# Nanobody design against an AraC family ligand binding domain-containing protein

The target is an AraC family ligand binding domain-containing protein from Savagea.

Target sequence: MQKYHIPKQSKKVQAIIQSPPLHVMTVQLKEGEQLAKHQVGRHVLIIVREGRVIFEGESGTFPLTQDDVFHMHPDTPHSVTAVEDTQFFLIQYDE

Starting nanobody, numbered sequentially along the chain: QVQLQESGGGSVQAGGSLRLSCVASGSSFRLLMMDWYRQAPGKQRELVAGILSKGTLIYGDFVKGRFTISRDNAKNTVYLQMDSLKPEDTAVYYCAAFYRISRNRREDYWGHGTQVTVSS

Here is the predicted structure of the unmutated complex.
Amino acid sequence: MQKYHIPKQSKKVQAIIQSPPLHVMTVQLKEGEQLAKHQVGRHVLIIVREGRVIFEGESGTFPLTQDDVFHMHPDTPHSVTAVEDTQFFLIQYDE
Amino acid sequence: QVQLQESGGGSVQAGGSLRLSCVASGSSFRLLMMDWYRQAPGKQRELVAGILSKGTLIYGDFVKGRFTISRDNAKNTVYLQMDSLKPEDTAVYYCAAFYRISRNRREDYWGHGTQVTVSS
């Protein structure tokens, strides 16, 4: 069993766990900030810590808050927009 | 309390256009975003378009450049210009506004909806 600490001051994308097949990062976006469309070759889970963020892809547009868990299959193109200052966990799993 | 009043819905032939309006009243809270959602019978409500307080625009993928959201701050009004309408755009369209009330509290407000019907 291991506990990982999230730094008080973290980068926009901060690696927390790098232990294949498991990868955990935090992402911090300021209000109105966007991440351009891209895709990842892993399963991705998004869990919002604080704020509200919108994920956009060909299958829909998904507003997310702390009440949501969001899953993307490998190679799902998406873009991201922060509605307010937002932090979320980005959890990736290799198959 | 925030109140949202939609207008501009109606019936139109495929390929036609409609302009929806939504007037927001009654708040000094921090506005984060104003949106248009739609819901067709038997379907989930889906985001059509949004405009953040700082002006960033968001469109549902199905819009494909056919709709334009805009805002008139002087009138506290958000608009949805809908062009090249298709029968699958038939739905009730809802205006929504999202506010930050305090550090730990956010509130979502919804209009009553306006019907859009597109006939082939």
């Amino acid at each position: 069993m291991q506990k990982y600490h999230i730094p008080k001051q973290s980068k926009k994308v901060q690696a927390i766990i790098q232990s294949p097949p498991l990868h955990v990062m935090t992402v911090q976006l300021k209000e109105g900030e966007q991440l351009a469309k891209h895709q990842v070759g892993r399963h991705v889970l998004i869990i919002v810590r604080e704020g509200r963020v919108i994920f956009e892809g060909e299958s829909g547009t998904f507003p997310l808050t702390q009440d949501d868990v969001f899953h993307m299959h490998p190679d799902t193109p998406h873009s991201v927009t922060a509605v307010e200052d937002t932090q979320f966990f980005l959890i990736q799993y290799d198959e | 309390q925030v109140q949202l009043q939609e207008s501009g819905g109606g019936s139109v032939q495929a390929g036609g256009s409609l302009r929806l309006s939504c007037v927001a009243s009654g708040s000094s809270f921090r506005l984060l975003m104003m949106d248009w959602y739609r819901q067709a019978p038997g379907k989930q409500r889906e985001l059509v378009a949004g405009i953040l307080s700082k002006g960033t625009l968001i469109y549902g993928d199905f819009v494909k450049g056919r709709f334009t959201i805009s805002r008139d701050n002087a009138k506290n009004t958000v608009y949805l210009q809908m062009d090249s309408l298709k029968p699958e755009d038939t739905a009730v369209y809802y205006c929504a506004a999202f506010y930050r009330i305090s550090r730990n509290r956010r509130e979502d407000y919804w209009g009553h909806g306006t019907q859009v019907t597109v006939s082939s």

All structures and changes in binding described here are computed, not measured.

## 1. Asp108Pro

Asp108Pro, in the binder's CDR3, is predicted to impair binding relative to the starting design, which is the first baseline. Proline removes a negative charge and restricts the backbone. Neither sequence is placed reliably on the target, however, so contacts cannot explain the result. The edit is dropped.

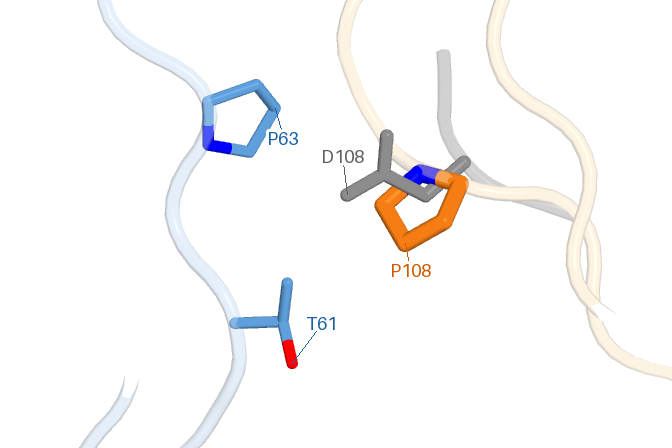
Asp108Pro near target Thr61 and Pro63, with the old binder overlaid on the new pose, the old side chain gray, the new one orange and target residues blue. Throughout, dashed lines are the polar contacts of just the one model drawn; a bond that most other predictions lack is treated as absent in the text.

## 2. Leu52Tyr

With Leu52Tyr in CDR2, predicted affinity is lower. The edit exchanges a branched aliphatic side chain for a larger aromatic one, but the binding geometry is uncertain both before and after, leaving the cause open. The binder keeps Leu52.

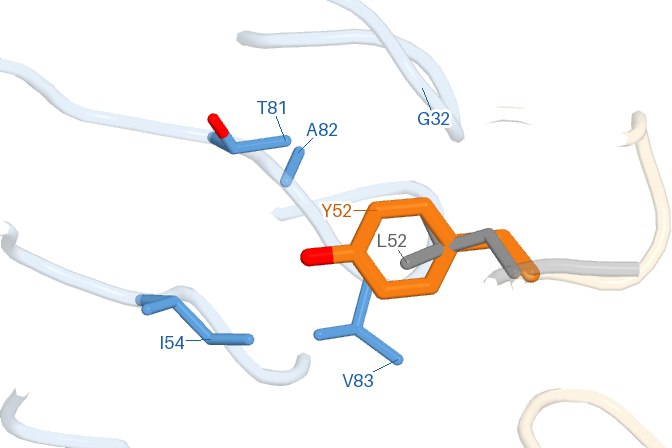
Leu52Tyr with target Gly32, Ile54, Thr81, Ala82 and Val83.

## 3. Phe98Tyr

Phe98Tyr, in CDR3, is predicted to improve binding greatly. The nanobody now settles into a credible pose, in which its Tyr98 lies against the target's loop residues Arg52, Val83 and Glu84 and hydrogen-bonds to Glu84.

The only chemical addition is a hydroxyl group. The ring can cover valine and the hydrocarbon parts of the charged side chains, while the hydroxyl probably fixes its position by donating a hydrogen bond to the carboxylate. This variant becomes the baseline.

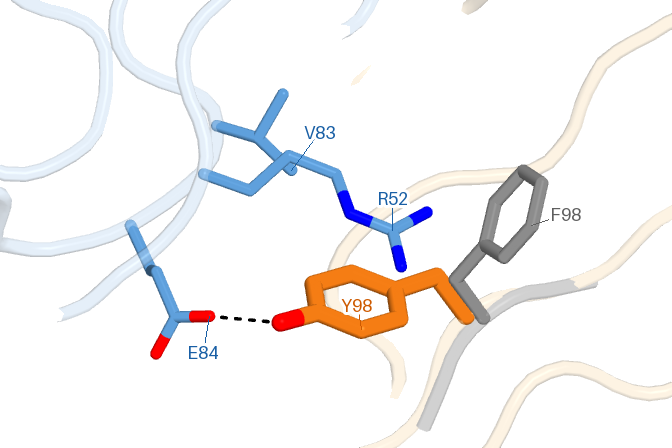
Phe98Tyr with target Arg52, Val83 and Glu84.

## 4. Tyr59Ile and Asp108Tyr

Together, Tyr59Ile in CDR2 and Asp108Tyr in CDR3 are predicted to impair binding. The binder's Tyr59 only grazes target Glu56 and Thr61, and isoleucine retains just the light touch on Glu56. The binder's Asp108 forms a salt bridge with target Arg52, which tyrosine replaces with a hydrogen bond and nonpolar contact.

Elsewhere, binder Thr56 gains contact with target Gln34 and a hydrogen bond to the Gly32 backbone, while binder Tyr98 stops resting against target Glu84. Losing the charge pair is a plausible cost, but this variant cannot separate the edits. Neither is kept.

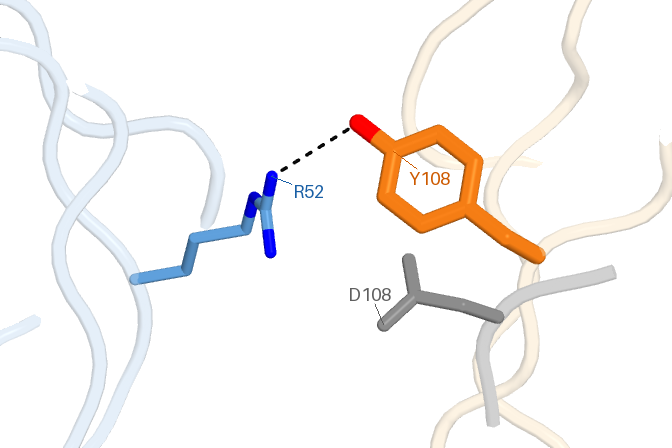
Asp108Tyr beside target Arg52.

## 5. Phe29Gly

Predicted affinity is higher with Phe29Gly in CDR1. Neither residue makes lasting contact with the target, and the gains appear elsewhere. The binder's framework Leu47 meets target Pro63, its Ile58 meets target Glu56, and its Tyr59 forms a backbone hydrogen bond to target Thr61.

These target residues all lie in strands. Removing a bulky ring and freeing the CDR1 backbone may let the nanobody sit more closely against them, although any such effect is indirect. Gly29 joins Tyr98 in the baseline.

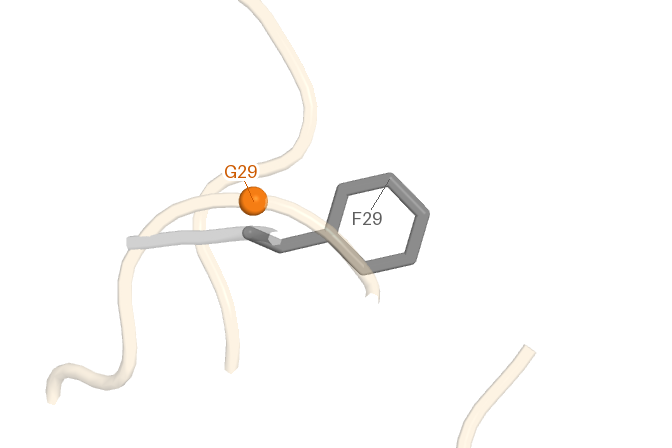
Phe29Gly, with no target residue close enough to be drawn.

## 6. Ile58Ser and Tyr98Glu

Combining Ile58Ser in CDR2 with Tyr98Glu in CDR3 is predicted to impair binding severely. In the baseline, binder Ile58 covers the target's strand residues Ile54, Glu56 and Thr81, and binder Tyr98 holds the patch around target Glu84. The variant has no dependable pose.

Serine offers little nonpolar surface, and glutamate would put a negative charge near the target's Glu84. Either could be responsible, and both are discarded.

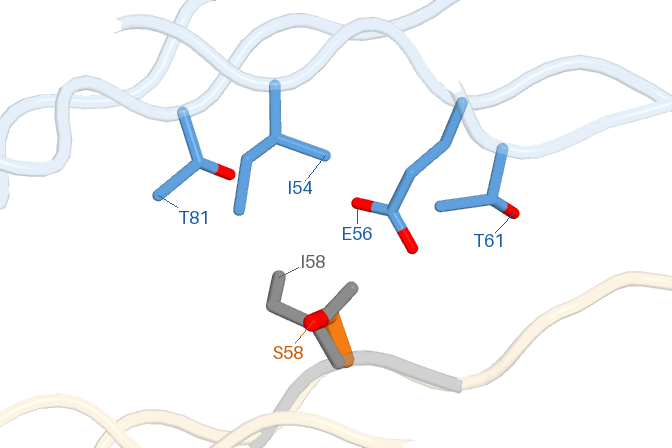
Ile58Ser with target Ile54, Glu56, Thr61 and Thr81, the variant overlaid on the baseline's pose.

## 7. Leu32His and Met33Val

The CDR1 edits Leu32His and Met33Val give a much lower predicted affinity. Binder Leu32 rests on target Glu84, and binder Met33 reaches target Ile54 and Val83. Neither replacement holds a persistent contact.

The pose shifts, bringing binder Leu52 against target Glu31, to which binder Ser53 and Lys54 make backbone hydrogen bonds. Meanwhile, binder Arg30 loses its salt bridge with that glutamate, and binder Leu47 and Ile58 leave target Pro63 and Ile54, respectively. Valine may be too short and histidine too polar, but their shares of the loss are unknown. The baseline stands.

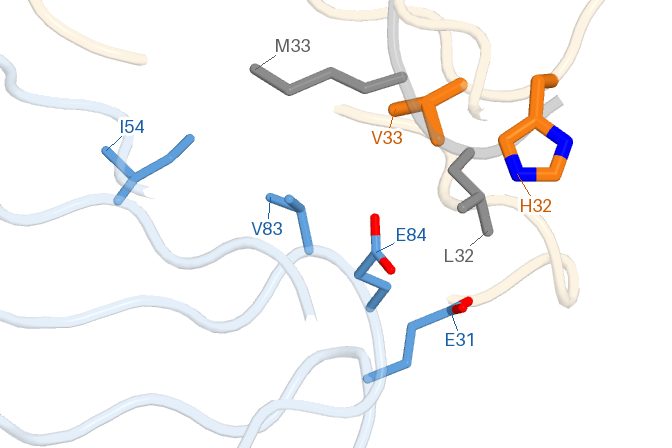
Leu32His and Met33Val with target Glu31, Ile54, Val83 and Glu84.

## 8. Tyr98Leu

Tyr98Leu is predicted to impair binding sharply. Leucine still touches target Arg52 but loses Val83 and Glu84, including the hydrogen bond. The strand contacts that arrived with Gly29 also disappear, and new contacts from binder Thr56 to target Gly32 and Gln34 do not appear to compensate.

Hydrophobicity alone seems insufficient here, as the original phenylalanine also suggests. Tyr98 stays.

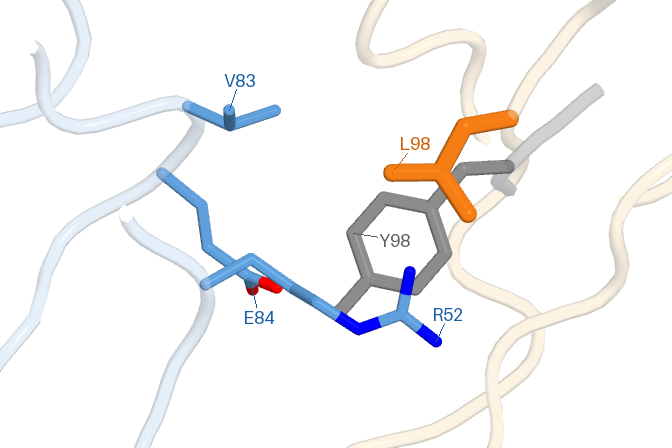
Tyr98Leu with target Arg52, Val83 and Glu84.

## 9. Leu32Ile and Tyr98Ser

When Leu32Ile is paired with Tyr98Ser, predicted affinity is far lower. Both original binder residues contact target Glu84, and the variant cannot be positioned with confidence.

Serine has a hydroxyl, but presumably lacks the reach and surface that tyrosine's ring provides. Isoleucine branches closer to the backbone than leucine does, and its own effect cannot be read from this pair. Neither edit carries forward.

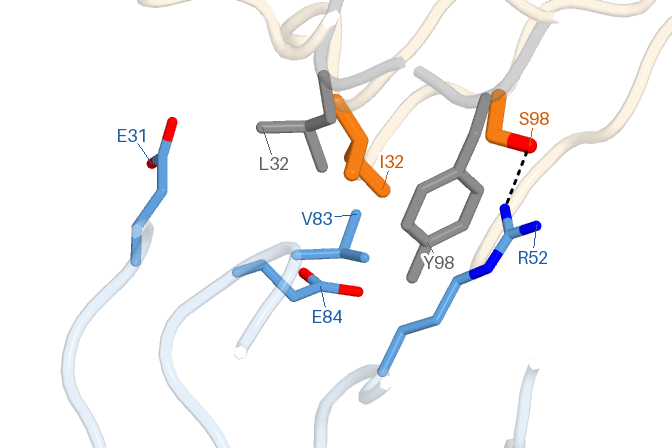
Leu32Ile and Tyr98Ser with target Glu31, Arg52, Val83 and Glu84.

## 10. Tyr98Gln

Tyr98Gln is predicted to impair binding by a wide margin. Glutamine hydrogen-bonds to target Arg52 but gives up tyrosine's packing and its bond to target Glu84. Binder Arg100 now forms a salt bridge with Glu84, while binder Arg106 presses against target Arg52, bringing like charges together. The strand contacts gained with Gly29 are lost again.

Taken together, the residues tried at binder position 98 suggest that the site needs both a ring and a polar tip. Tyrosine is retained.

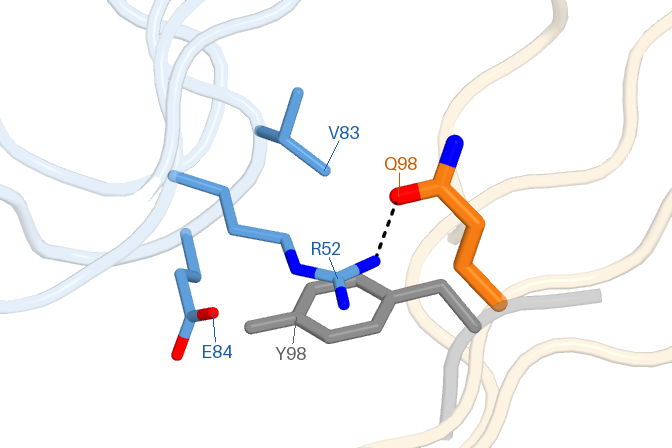
Tyr98Gln with target Arg52, Val83 and Glu84.

## 11. Arg106Met

Predicted affinity is much lower with Arg106Met in CDR3. The binder's arginine forms a salt bridge with target Glu84, whereas the uncharged methionine lies against target Arg52 and Thr65.

Binder Arg100 and Arg103 form new salt bridges with target Glu84 and Glu50, respectively, and binder Leu32 reaches target Val83. However, binder Leu47, Tyr59 and Asp61 lose their respective contacts with target Pro63, Thr61 and Ser59. Arg106 therefore seems to help orient the whole nanobody in a way that substitute salt bridges do not. It remains in the baseline.

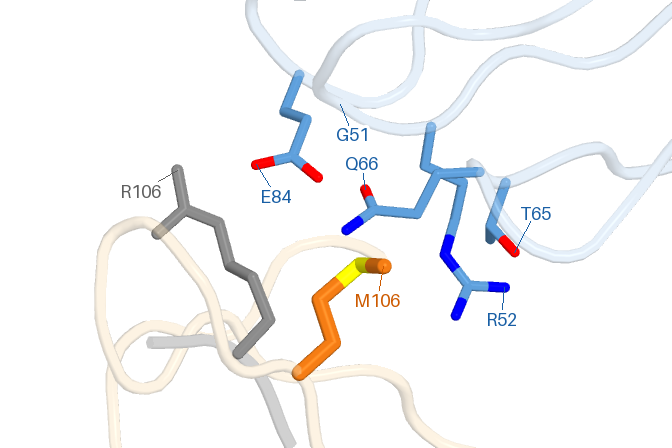
Arg106Met with target Gly51, Arg52, Thr65, Gln66 and Glu84.

## 12. Asp108Tyr

On its own, Asp108Tyr is predicted to impair binding heavily. The salt bridge to target Arg52 gives way to simple packing, and the binder's framework Asp61 loses contact with target Ser59.

A bulky neutral ring appears to be a poor substitute for a compact carboxylate beside this arginine. That could also account for the loss in variant 4, although the baseline differs. The binder keeps Asp108.

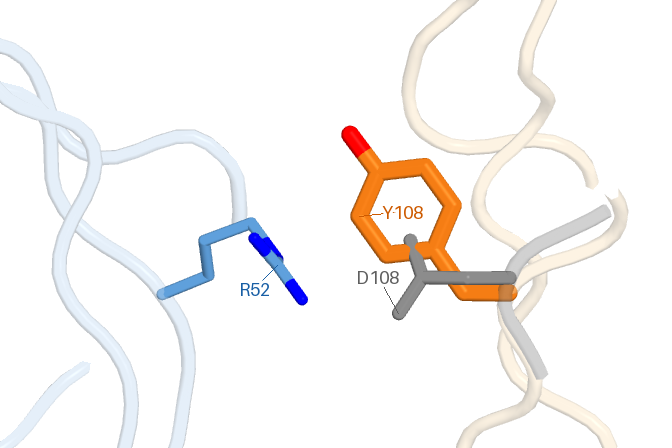
Asp108Tyr beside target Arg52.

## 13. Leu52Phe

Leu52Phe is predicted to impair binding. The binder's leucine only brushes target Thr81, Ala82 and Val83, while phenylalanine sits firmly against target Ile54, Thr81 and Val83. At the same time, binder Ile58 loses its contacts with target Glu56 and Thr81.

The ring may gain its contacts by crowding out a useful neighbor. Tyrosine also fares worse at this position, consistent with limited room for an aromatic side chain. The edit is dropped.

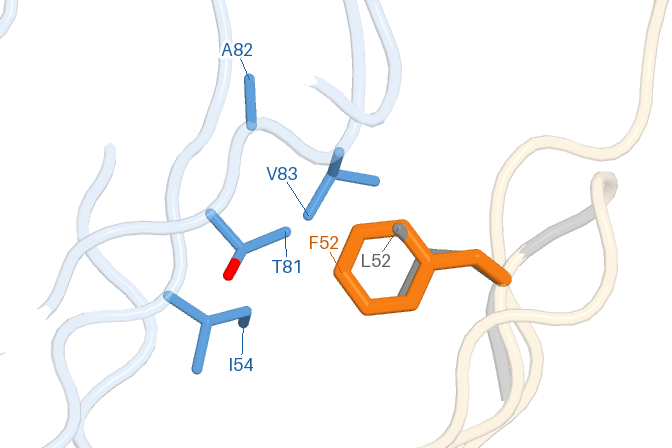
Leu52Phe with target Ile54, Thr81, Ala82 and Val83.

## 14. Tyr59Asp and Asp108Asn

With Tyr59Asp and Asp108Asn, predicted affinity is essentially unchanged. Binder position 59 loses its backbone hydrogen bond to target Thr61 and only skims target Glu56. Binder Asn108 makes a hydrogen bond to target Arg52 in place of the salt bridge.

Binder Gly60 gains a backbone hydrogen bond to target Glu56, and binder Leu47 and Thr56 reach target Ile54 and Gln34, respectively. Binder Asp61 leaves target Ser59 and Gly60. A small polar residue may thus suffice at binder position 108, though the two edits could be offsetting each other. Neither is adopted.

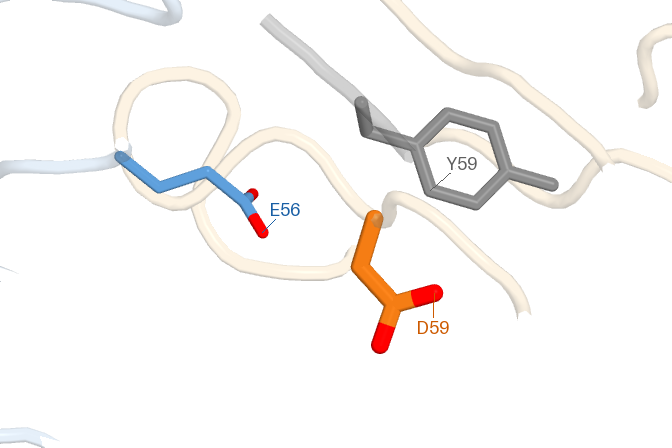
Tyr59Asp beside target Glu56.

## 15. Ser53Ala and Thr56Ile

Ser53Ala and Thr56Ile, both in CDR2, are together predicted to improve binding. Binder Ser53 hydrogen-bonds to target Glu31, which alanine merely grazes, but the neighboring binder Lys54 gains a hydrogen bond to the Glu31 backbone. Binder Thr56 has only glancing contact with target Gln34 and Thr81, whereas isoleucine fits against target Gly32 and Thr81.

Isoleucine keeps threonine's branching and adds nonpolar surface, which plausibly suits the space left by the target's glycine. Neither edit is tested alone, so the credit belongs to the pair. Both enter the baseline.

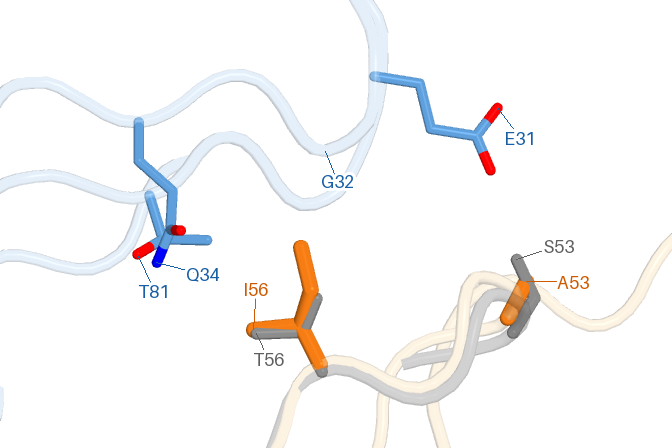
Ser53Ala and Thr56Ile with target Glu31, Gly32, Gln34 and Thr81.

## 16. Leu31Ile

Leu31Ile, in CDR1, leaves predicted affinity about the same. Neither side chain engages the target consistently, so a neutral result is unsurprising for an exchange between isomers. The binder keeps Leu31.

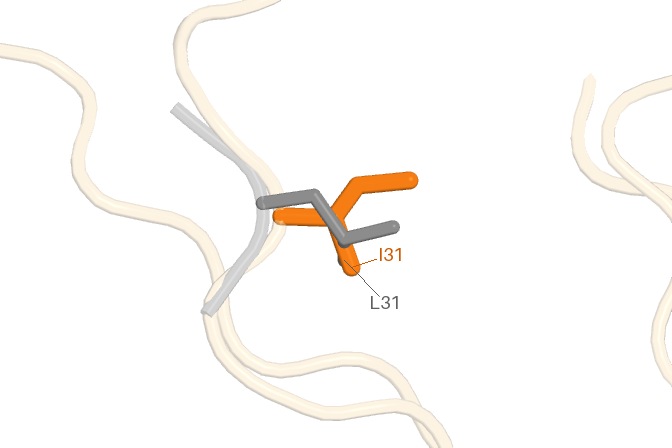
Leu31Ile, with no target residue near enough to be shown.

## 17. Ser102Thr

Ser102Thr, in CDR3, makes no appreciable difference to predicted binding. Neither residue has a sustained contact with the target, so the extra methyl group probably has nothing to rest against. The baseline is unchanged.

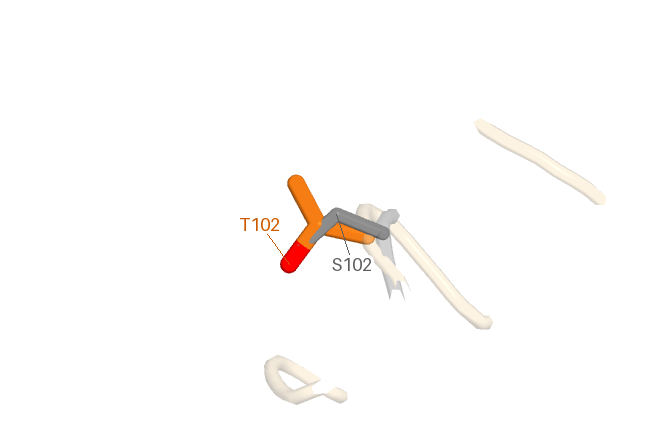
Ser102Thr, with no target residue within drawing range.

## The resulting design

The best design overall is variant 15, which carries Phe29Gly, Ser53Ala, Thr56Ile and Phe98Tyr. Its predicted affinity is far higher than that of the starting nanobody, and its interface is modelled with moderate confidence.

Final sequence: QVQLQESGGGSVQAGGSLRLSCVASGSSGRLLMMDWYRQAPGKQRELVAGILAKGILIYGDFVKGRFTISRDNAKNTVYLQMDSLKPEDTAVYYCAAYYRISRNRREDYWGHGTQVTVSS

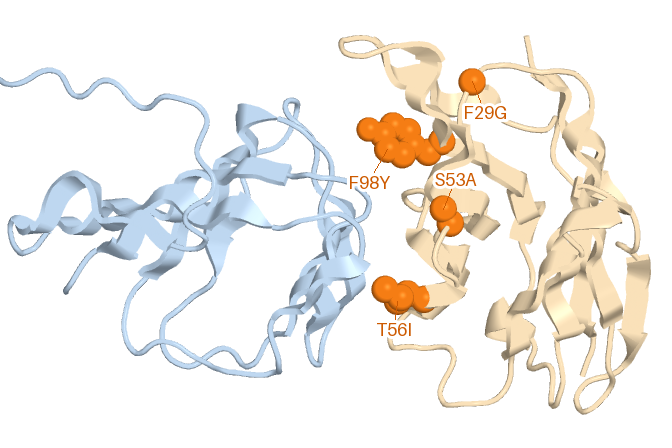
The whole final complex, with the target pale blue, the binder pale orange and the side chains that differ from the start as orange spheres.

## What this target wants from a binder

Above all, the predictions favor tyrosine at binder position 98, covering target Arg52, Val83 and Glu84 and hydrogen-bonding to Glu84. Complementary charges surround it, with binder Arg106 paired to target Glu84 and binder Asp108 to target Arg52. Asparagine may be tolerated at position 108, but that evidence comes from a double edit.

The adjoining surface appears to suit nonpolar, nonaromatic side chains. Binder Leu32 meets target Glu84, Met33 reaches target Ile54 and Val83, and Leu52 touches target Val83. Along the strands, binder Ile56 covers target Gly32 and Thr81, Ile58 covers target Ile54, Glu56 and Thr81, and Leu47 meets target Pro63. Much of the support for these residues comes from modelled contacts and paired edits.

At the margins, binder Arg30 and Lys54 engage target Glu31, the binder's Tyr59 backbone bonds to target Thr61, and binder Asp61 rests on target Ser59 and Gly60. The predictions also favor glycine over phenylalanine at binder position 29, and Ala53 in combination with Ile56.

They argue against replacing binder Tyr98, removing the charge of Arg106, placing an aromatic ring at position 52 or 108, and combining His32 with Val33. New contacts deserve caution when they displace existing ones, since several variants gain packing or salt bridges and still have lower predicted affinity.